# Designing a nanobody against SpoVG

The target is the putative septation protein SpoVG from Acidobacteriota.

Target sequence: MEITQVKVFPVEEERLKAYVSIVLDDCFLVSDLKVIQGPNGVFVSMPSKRKKNGEFKDIAHPLNRETHERMERRILSEYERLRAEVPARAESEAEEVAGVAEEVPAAHEVAH

Starting nanobody, numbered sequentially rather than by an antibody scheme: EVQLVESGGGLVQAGGSLRLSCVASGIDIGITSMAWYRQPPGNERDWVATIRYDETYYADSVKGRFTVSRDNAKNTLYLQMNSLEPEDTATYYCWDASRKIWGQGTLVTVSS

The two are predicted to dock like this:
Amino acid sequence: MEITQVKVFPVEEERLKAYVSIVLDDCFLVSDLKVIQGPNGVFVSMPSKRKKNGEFKDIAHPLNRETHERMERRILSEYERLRAEVPARAESEAEEVAGVAEEVPAAHEVAH
Amino acid sequence: EVQLVESGGGLVQAGGSLRLSCVASGIDIGITSMAWYRQPPGNERDWVATIRYDETYYADSVKGRFTVSRDNAKNTLYLQMNSLEPEDTATYYCWDASRKIWGQGTLVTVSS
């Protein structure tokens, strides 16, 4: 599995730094990845849905650490490149999506 | 095979502290969303806390008292519970939202 395209759309917020889309093997698109400023540095957040109760459900994610690190390295390299070139353009595109979750009663999850 | 095994529950007086552990096998907890739930006697399971990458989220009822964390080298999820109250009495479960897998649970009883 190879990342054949990375698109990064920077924003200038305290925690959310960019939206990301990737193409795998020239044939599969994954959208709504994010670059997030965490306590230990920036990282890549996989597409997810936040439930009303505050729980996250990841829609797509790597199954092993090696794949995760490879994806993260490729995406963060592109983010850093764009940040160094045109940092001011991203700040007007801020979107607060993940900070306010949908709440879902826990009893209705397909956990069983 | 994926397994989640909780431990660290017990009887504690109000105001006391406990640390719960959840040892995972067959998954890498550092690259997915992990959560703690609790089921009070006679009630439904309630969301307690989520850890996702370097970010943590808490139910209002435990915010400031409970801390979720993980040790990626040991593939272990933790819940530090401080200032325990009788209302915190429940069976605590760790939860893998991606695979919809629960641990067996560990009982916490807080006496007044």

The structures and binding effects described here may be plausible, but all are computed and none is measured.

## Design 1

Replacing I with W at position 31, in the binder's CDR1, decreases predicted affinity. The isoleucine rests against target P62, L63, N64 and H68, whereas the tryptophan variant cannot be placed reliably. The indole ring is probably too bulky for this patch. The starting design stays.

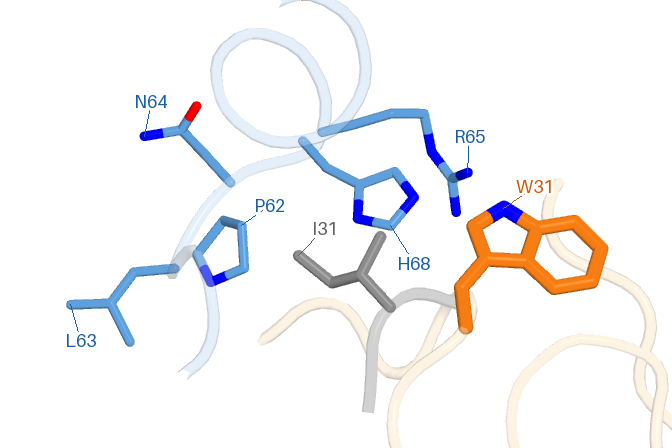
I to W at position 31, overlaid on the earlier pose, with the old side chain gray, the new one orange and target P62 to R65 and H68 blue. Throughout, dashed lines are the polar contacts of just the one model drawn; the text follows the consensus of the predictions, so the two can differ.

## Design 2

With Y to S at position 53, in CDR2, the predicted effect is negative. The tyrosine lies against target F43 and S45 and hydrogen bonds to the M46 backbone. Serine keeps a hydroxyl but lacks the ring's surface and reach, which may explain why no dependable binding mode emerges. Tyrosine is retained.

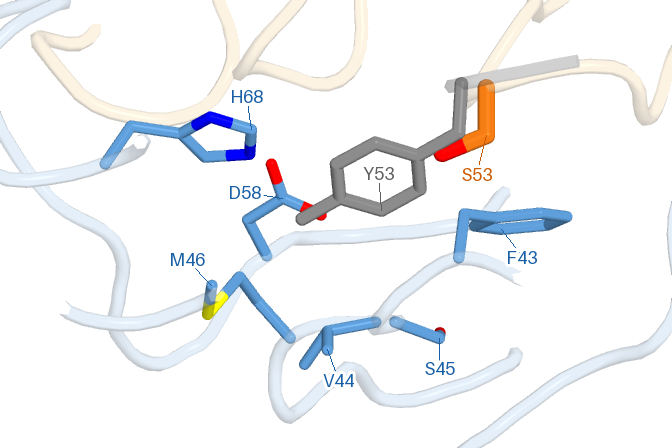
Y to S at position 53, beside target F43, S45 and M46.

## Design 3

Predicted affinity falls with T to N at position 32, in CDR1. The threonine only grazes target D58 and H61, yet asparagine leaves the binder's placement uncertain. Such light contacts do not explain the loss, and the replacement is dropped.

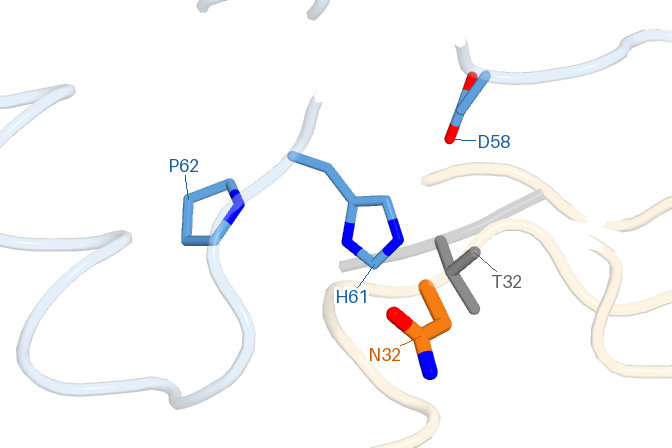
T to N at position 32, near target D58, H61 and P62.

## Design 4

This design combines S to F at position 33 in CDR1 with A to G at position 97 and S to T at position 98 in CDR3. Predicted affinity decreases. Beforehand, binder S33 brushes target F56 and D58, binder A97 brushes target E55 and F56, and binder S98 hydrogen bonds to target H61. The variant has no reliable pose. Phenylalanine may crowd the interface, but its effect is not isolated. The starting design remains the best design so far.

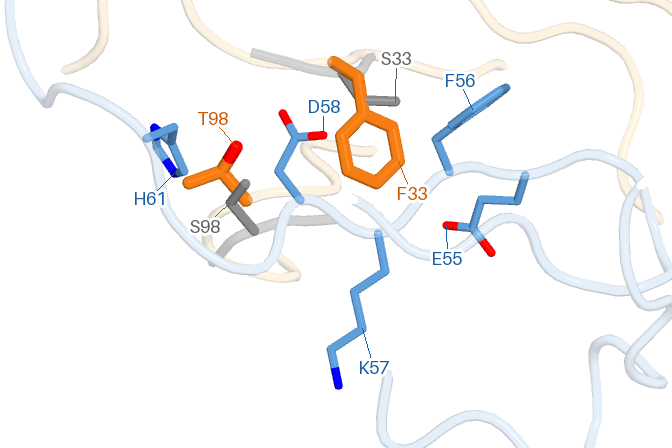
S to T at position 98 and S to F at position 33, overlaid on the earlier pose near target F56, D58 and H61.

## Design 5

Replacing I with L at position 31 increases predicted affinity. Leucine keeps the contacts with target L63, N64 and H68, gives up P62, and hydrogen bonds through its own backbone to target H61. Nearby, binder T32 settles against target H61, while binder S33 meets target F56 and bonds to its backbone. Moving the side-chain branch one carbon outward plausibly lets CDR1 sit closer without adding bulk. This becomes the best design so far.

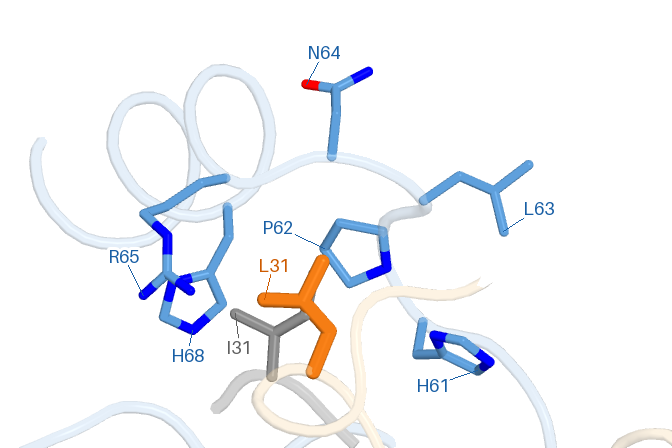
I to L at position 31, among target H61 to R65 and H68.

## Design 6

For G to D at position 30, in CDR1, the predicted effect is negative. Glycine has no steady target contact, while aspartate forms a salt bridge with target R65. Other polar contacts also appear, but hydrogen bonds from binder S33, Y37 and W95 to target F56, N53 and E55, respectively, vanish. The loop may need glycine's flexibility more than the added charge pair. Glycine stays.

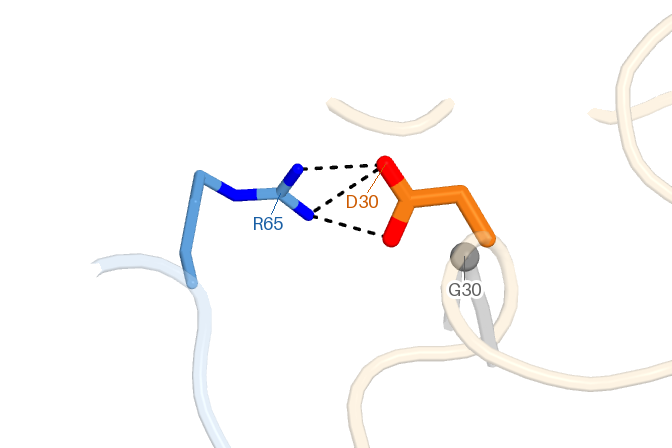
G to D at position 30, next to target R65.

## Design 7

Together, L to I at position 31, T to A at position 32 and Y to N at position 57, in CDR2, make predicted affinity fall sharply. They undo the leucine replacement, remove a threonine that now hydrogen bonds to target D58, and take an aromatic ring away from target R50 and F56. No trustworthy pose results, and the loss cannot be apportioned. Design 5 stands.

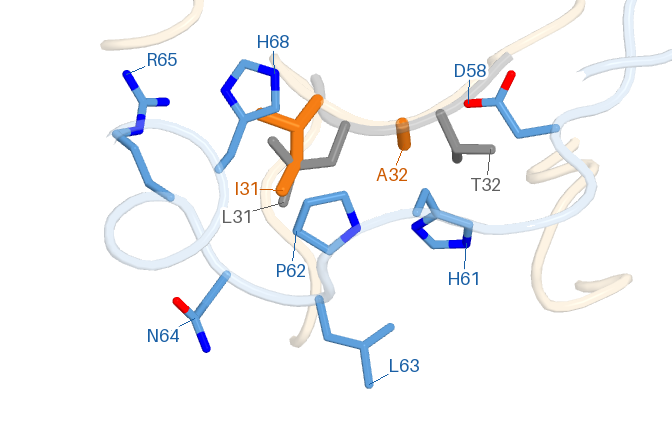
L to I at position 31 and T to A at position 32, near target D58, H61, L63 and H68.

## Design 8

Predicted affinity decreases with T to S at position 32. Serine still touches target H61 but loses the hydrogen bond to target D58, despite keeping a hydroxyl. Since asparagine also fares worse, threonine's branched shape may help hold its polar group in place. Threonine is kept.

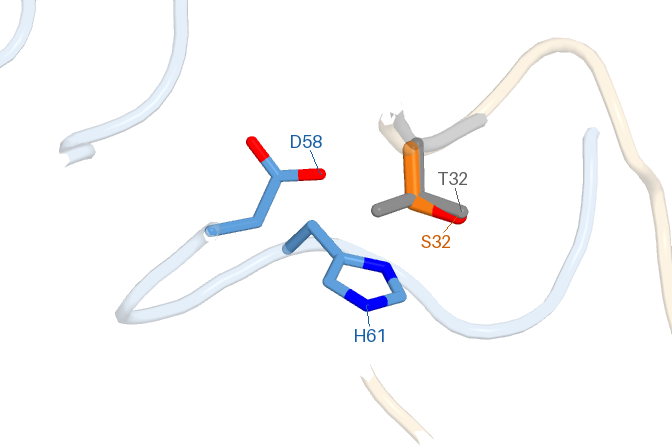
T to S at position 32, beside target D58 and H61.

## Design 9

Here S to R at position 33 joins two CDR2 replacements, T to S at position 50 and Y to S at position 53. The predicted effect is strongly negative, and the binder's position becomes unclear. Arginine may not fit where serine bonds to target F56 and D58. Binder T50 only skims target G54 to F56, while removing binder Y53 is already unfavorable alone in design 2. None is carried forward.

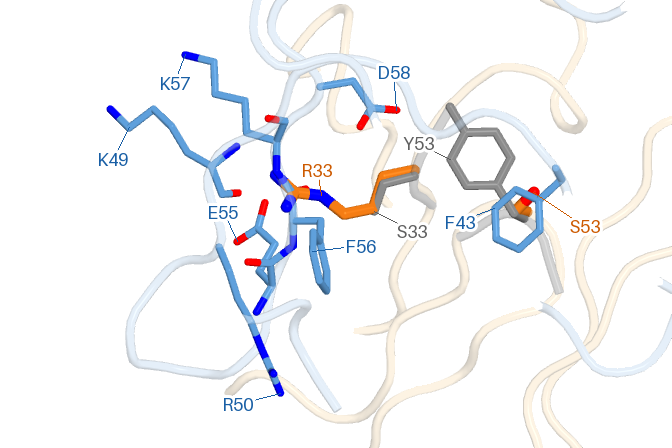
S to R at position 33 and Y to S at position 53, overlaid on the earlier pose near target F43, F56 and D58.

## Design 10

With A to K at position 97, predicted affinity falls steeply. Alanine nestles against target K57, and the lysine variant finds no convincing pose. A long, positive side chain beside another lysine could cause both crowding and repulsion. The replacement is discarded.

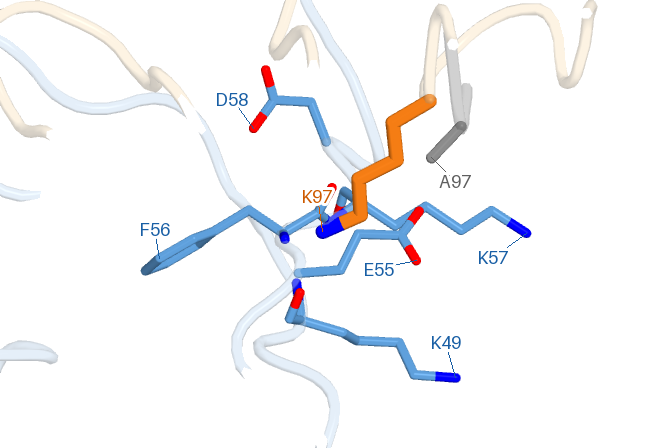
A to K at position 97, overlaid on the earlier pose near target K49 and E55 to D58.

## Design 11

This design makes L to I at position 31, Y to N at position 57 and, in CDR3, K to Y at position 100. Predicted affinity decreases greatly. The asparagine hydrogen bonds to target R50 and the G54 backbone, and the new tyrosine bonds to target K57. However, isoleucine loses target H61, L63 and N64, and binder T32 and S33 lose their bonds to target D58 and F56. The CDR1 losses may outweigh the gains, though no replacement is isolated. Design 5 remains the best design so far.

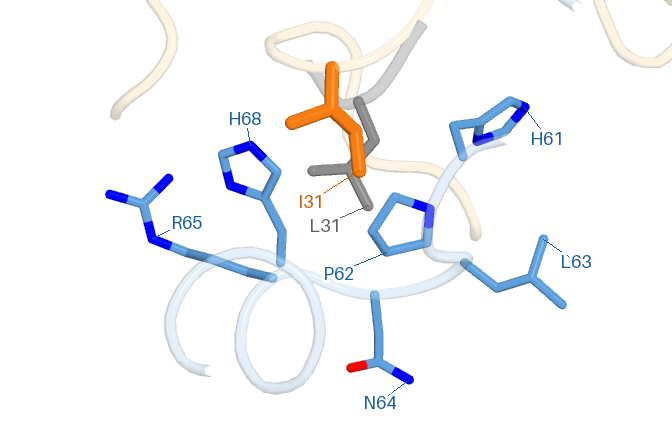
L to I at position 31, among target H61 to R65 and H68.

## Design 12

The predicted effect of Y to L at position 57 is negative. Leucine still contacts target R50 and F56 and adds G54, but binder E55 loses its salt bridge to target R15, and binder A97 leaves target K57. These distant changes suggest a less favorable seating of the binder. Leucine is not kept here.

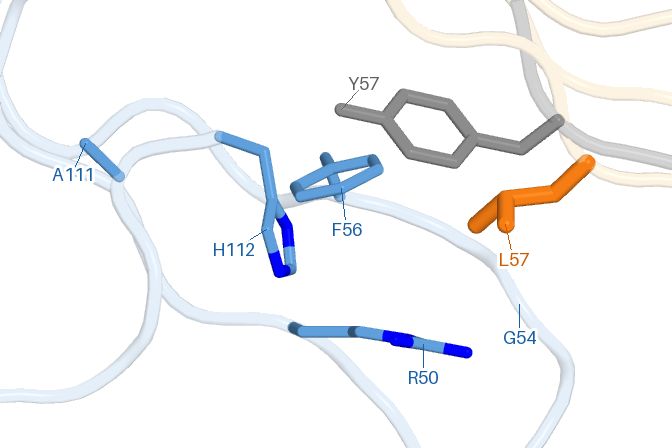
Y to L at position 57, beside target R50, G54 and F56.

## Design 13

Combining S to G at position 33, Y to W at position 57 and S to D at position 98 makes predicted affinity fall sharply. Glycine removes a hydroxyl bonded to the target F56 backbone, tryptophan adds bulk by target R50, and aspartate brings negative charge where serine bonds to the target D58 backbone. Any could contribute, and no reliable pose distinguishes them. All are dropped.

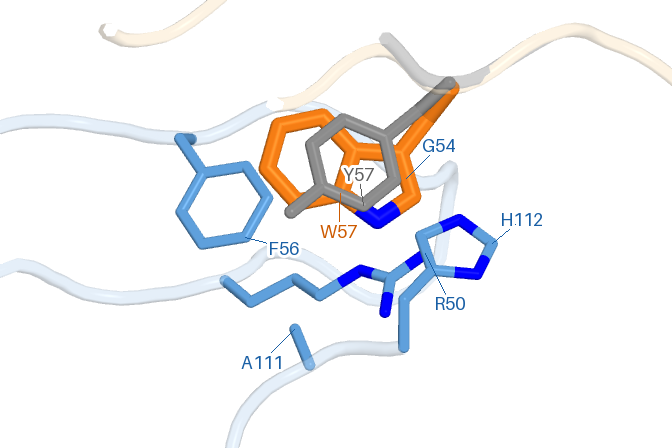
Y to W at position 57, overlaid on the earlier pose near target R50, G54 and F56.

## Design 14

The replacements are D to S at position 28 in CDR1, T to R at position 50 and R to K at position 99 in CDR3. Their predicted effect is strongly negative. Serine cannot keep the salt bridge to target R65. The other original residues make only glancing contacts, although arginine at position 50 might crowd target G54 to F56. With the complex poorly defined, the cause stays open, and design 5 is retained.

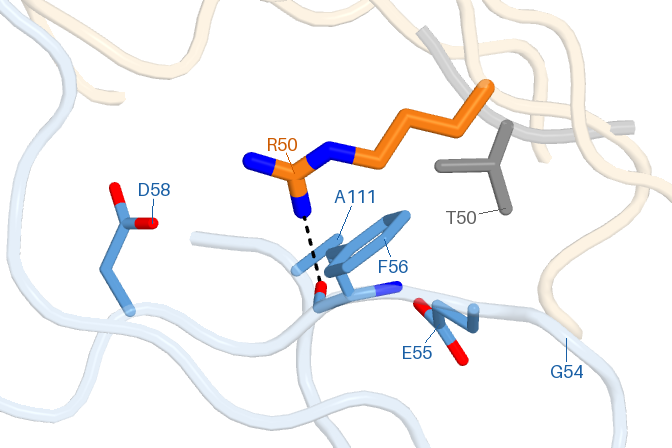
T to R at position 50, near target G54, E55, F56 and D58.

## Design 15

With T to R at position 32, S to V at position 33 and A to G at position 97, predicted affinity decreases greatly. The CDR1 replacements remove small hydroxyl residues that bond to target D58 and F56, while glycine removes a methyl group beside target K57. The variant cannot be placed with confidence. Disruption of CDR1 is a plausible but unproven cause, and none is kept.

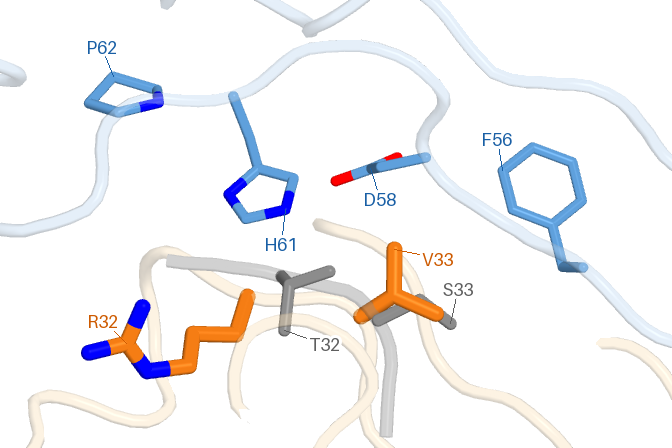
S to V at position 33 and T to R at position 32, near target F56, D58, H61 and P62.

## Design 16

Replacing Y with R at position 57 makes predicted affinity fall. Arginine preserves contact with target R50 and F56 and bonds to the G54 backbone, but it puts a positive charge beside target R50. Repulsion may outweigh the new bond, and CDR3 also loses contacts with target K57 and D58. Design 5 stays.

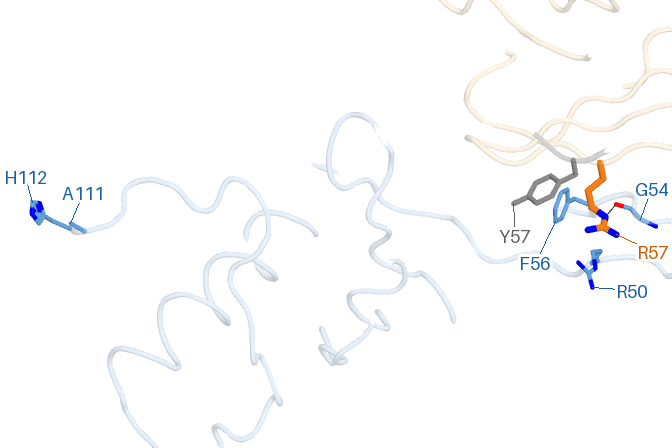
Y to R at position 57, beside target R50, G54 and F56.

## Design 17

For K to D at position 100, the predicted effect is strongly negative. The binder's lysine lies near target K57, so reversing its charge might be expected to turn repulsion into attraction. Instead, no dependable pose emerges, a result the contacts do not explain. Lysine is retained.

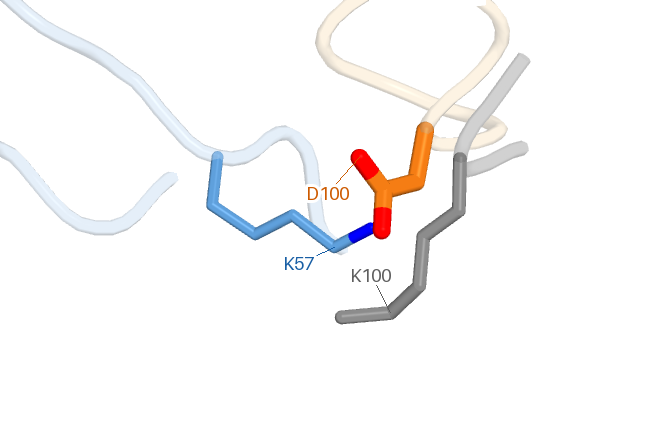
K to D at position 100, near target K57.

## Design 18

Together, D to T at position 28, Y to N at position 57 and A to G at position 97 make predicted affinity rise. Threonine rests against target R65 in place of the salt bridge. Asparagine trades aromatic packing for hydrogen bonds to target R50 and the G54 backbone, and glycine leaves target K57 to graze D58 and H61. Binder T32 and S33 engage target D58 more fully, while binder T50 meets target F56 as binder S33 releases it.

The asparagine and glycine replacements also occur in unfavorable combinations, so the gain can be credited only to this set. All three are kept.

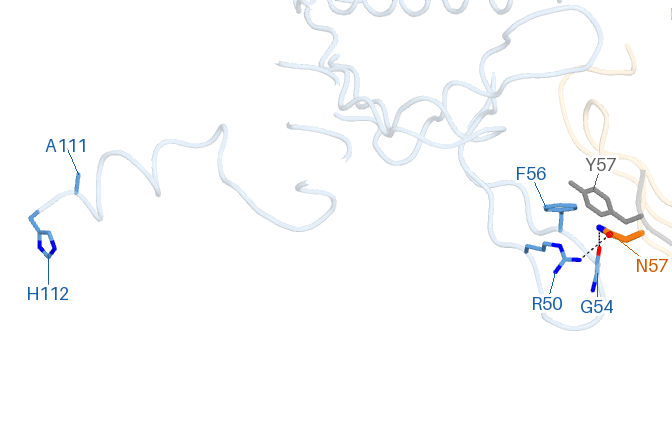
Y to N at position 57, beside target R50, G54 and F56.

## The final design

Design 18 is the best overall, carrying T28, L31, N57 and G97. Its predicted affinity is far above that of the starting nanobody, and its interface is modelled with moderate confidence.

Final sequence: EVQLVESGGGLVQAGGSLRLSCVASGITIGLTSMAWYRQPPGNERDWVATIRYDETNYADSVKGRFTVSRDNAKNTLYLQMNSLEPEDTATYYCWDGSRKIWGQGTLVTVSS

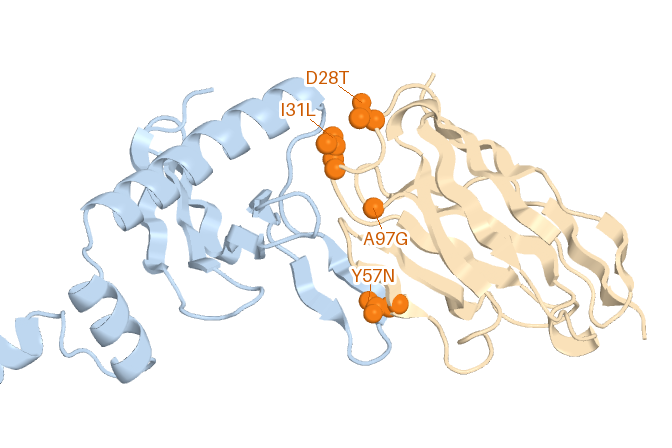
The final complex, with the target pale blue, the binder pale orange and the side chains that differ from the start as orange spheres.

## What SpoVG wants from a binder

In CDR1, the predictions favor leucine at position 31, against target L63, N64, R65 and H68, over isoleucine or tryptophan. They also favor glycine at 30 and small hydroxyl residues facing target D58, specifically threonine at 32 and serine at 33.

In CDR2, they favor tyrosine at 53, which covers target F43 and S45 and reaches the M46 backbone. Binder R52, D54 and E55 form salt bridges with target D58, R15 and R50, respectively, while framework Y37 and W47 meet the target's N53 to E55 stretch, although none of these five is varied. At binder position 57, tyrosine is preferred to leucine or arginine, and asparagine is favored alongside threonine at 28 and glycine at 97.

In CDR3, the predictions favor a small residue at 97 and lysine over aspartate at 100. They argue against positive side chains at 57 and 97, near target R50 and K57, and, on evidence from combined replacements, against bulky ones at 32, 33 and 50. They also discourage adding a salt bridge or hydrogen bond at the expense of the existing CDR1 contacts.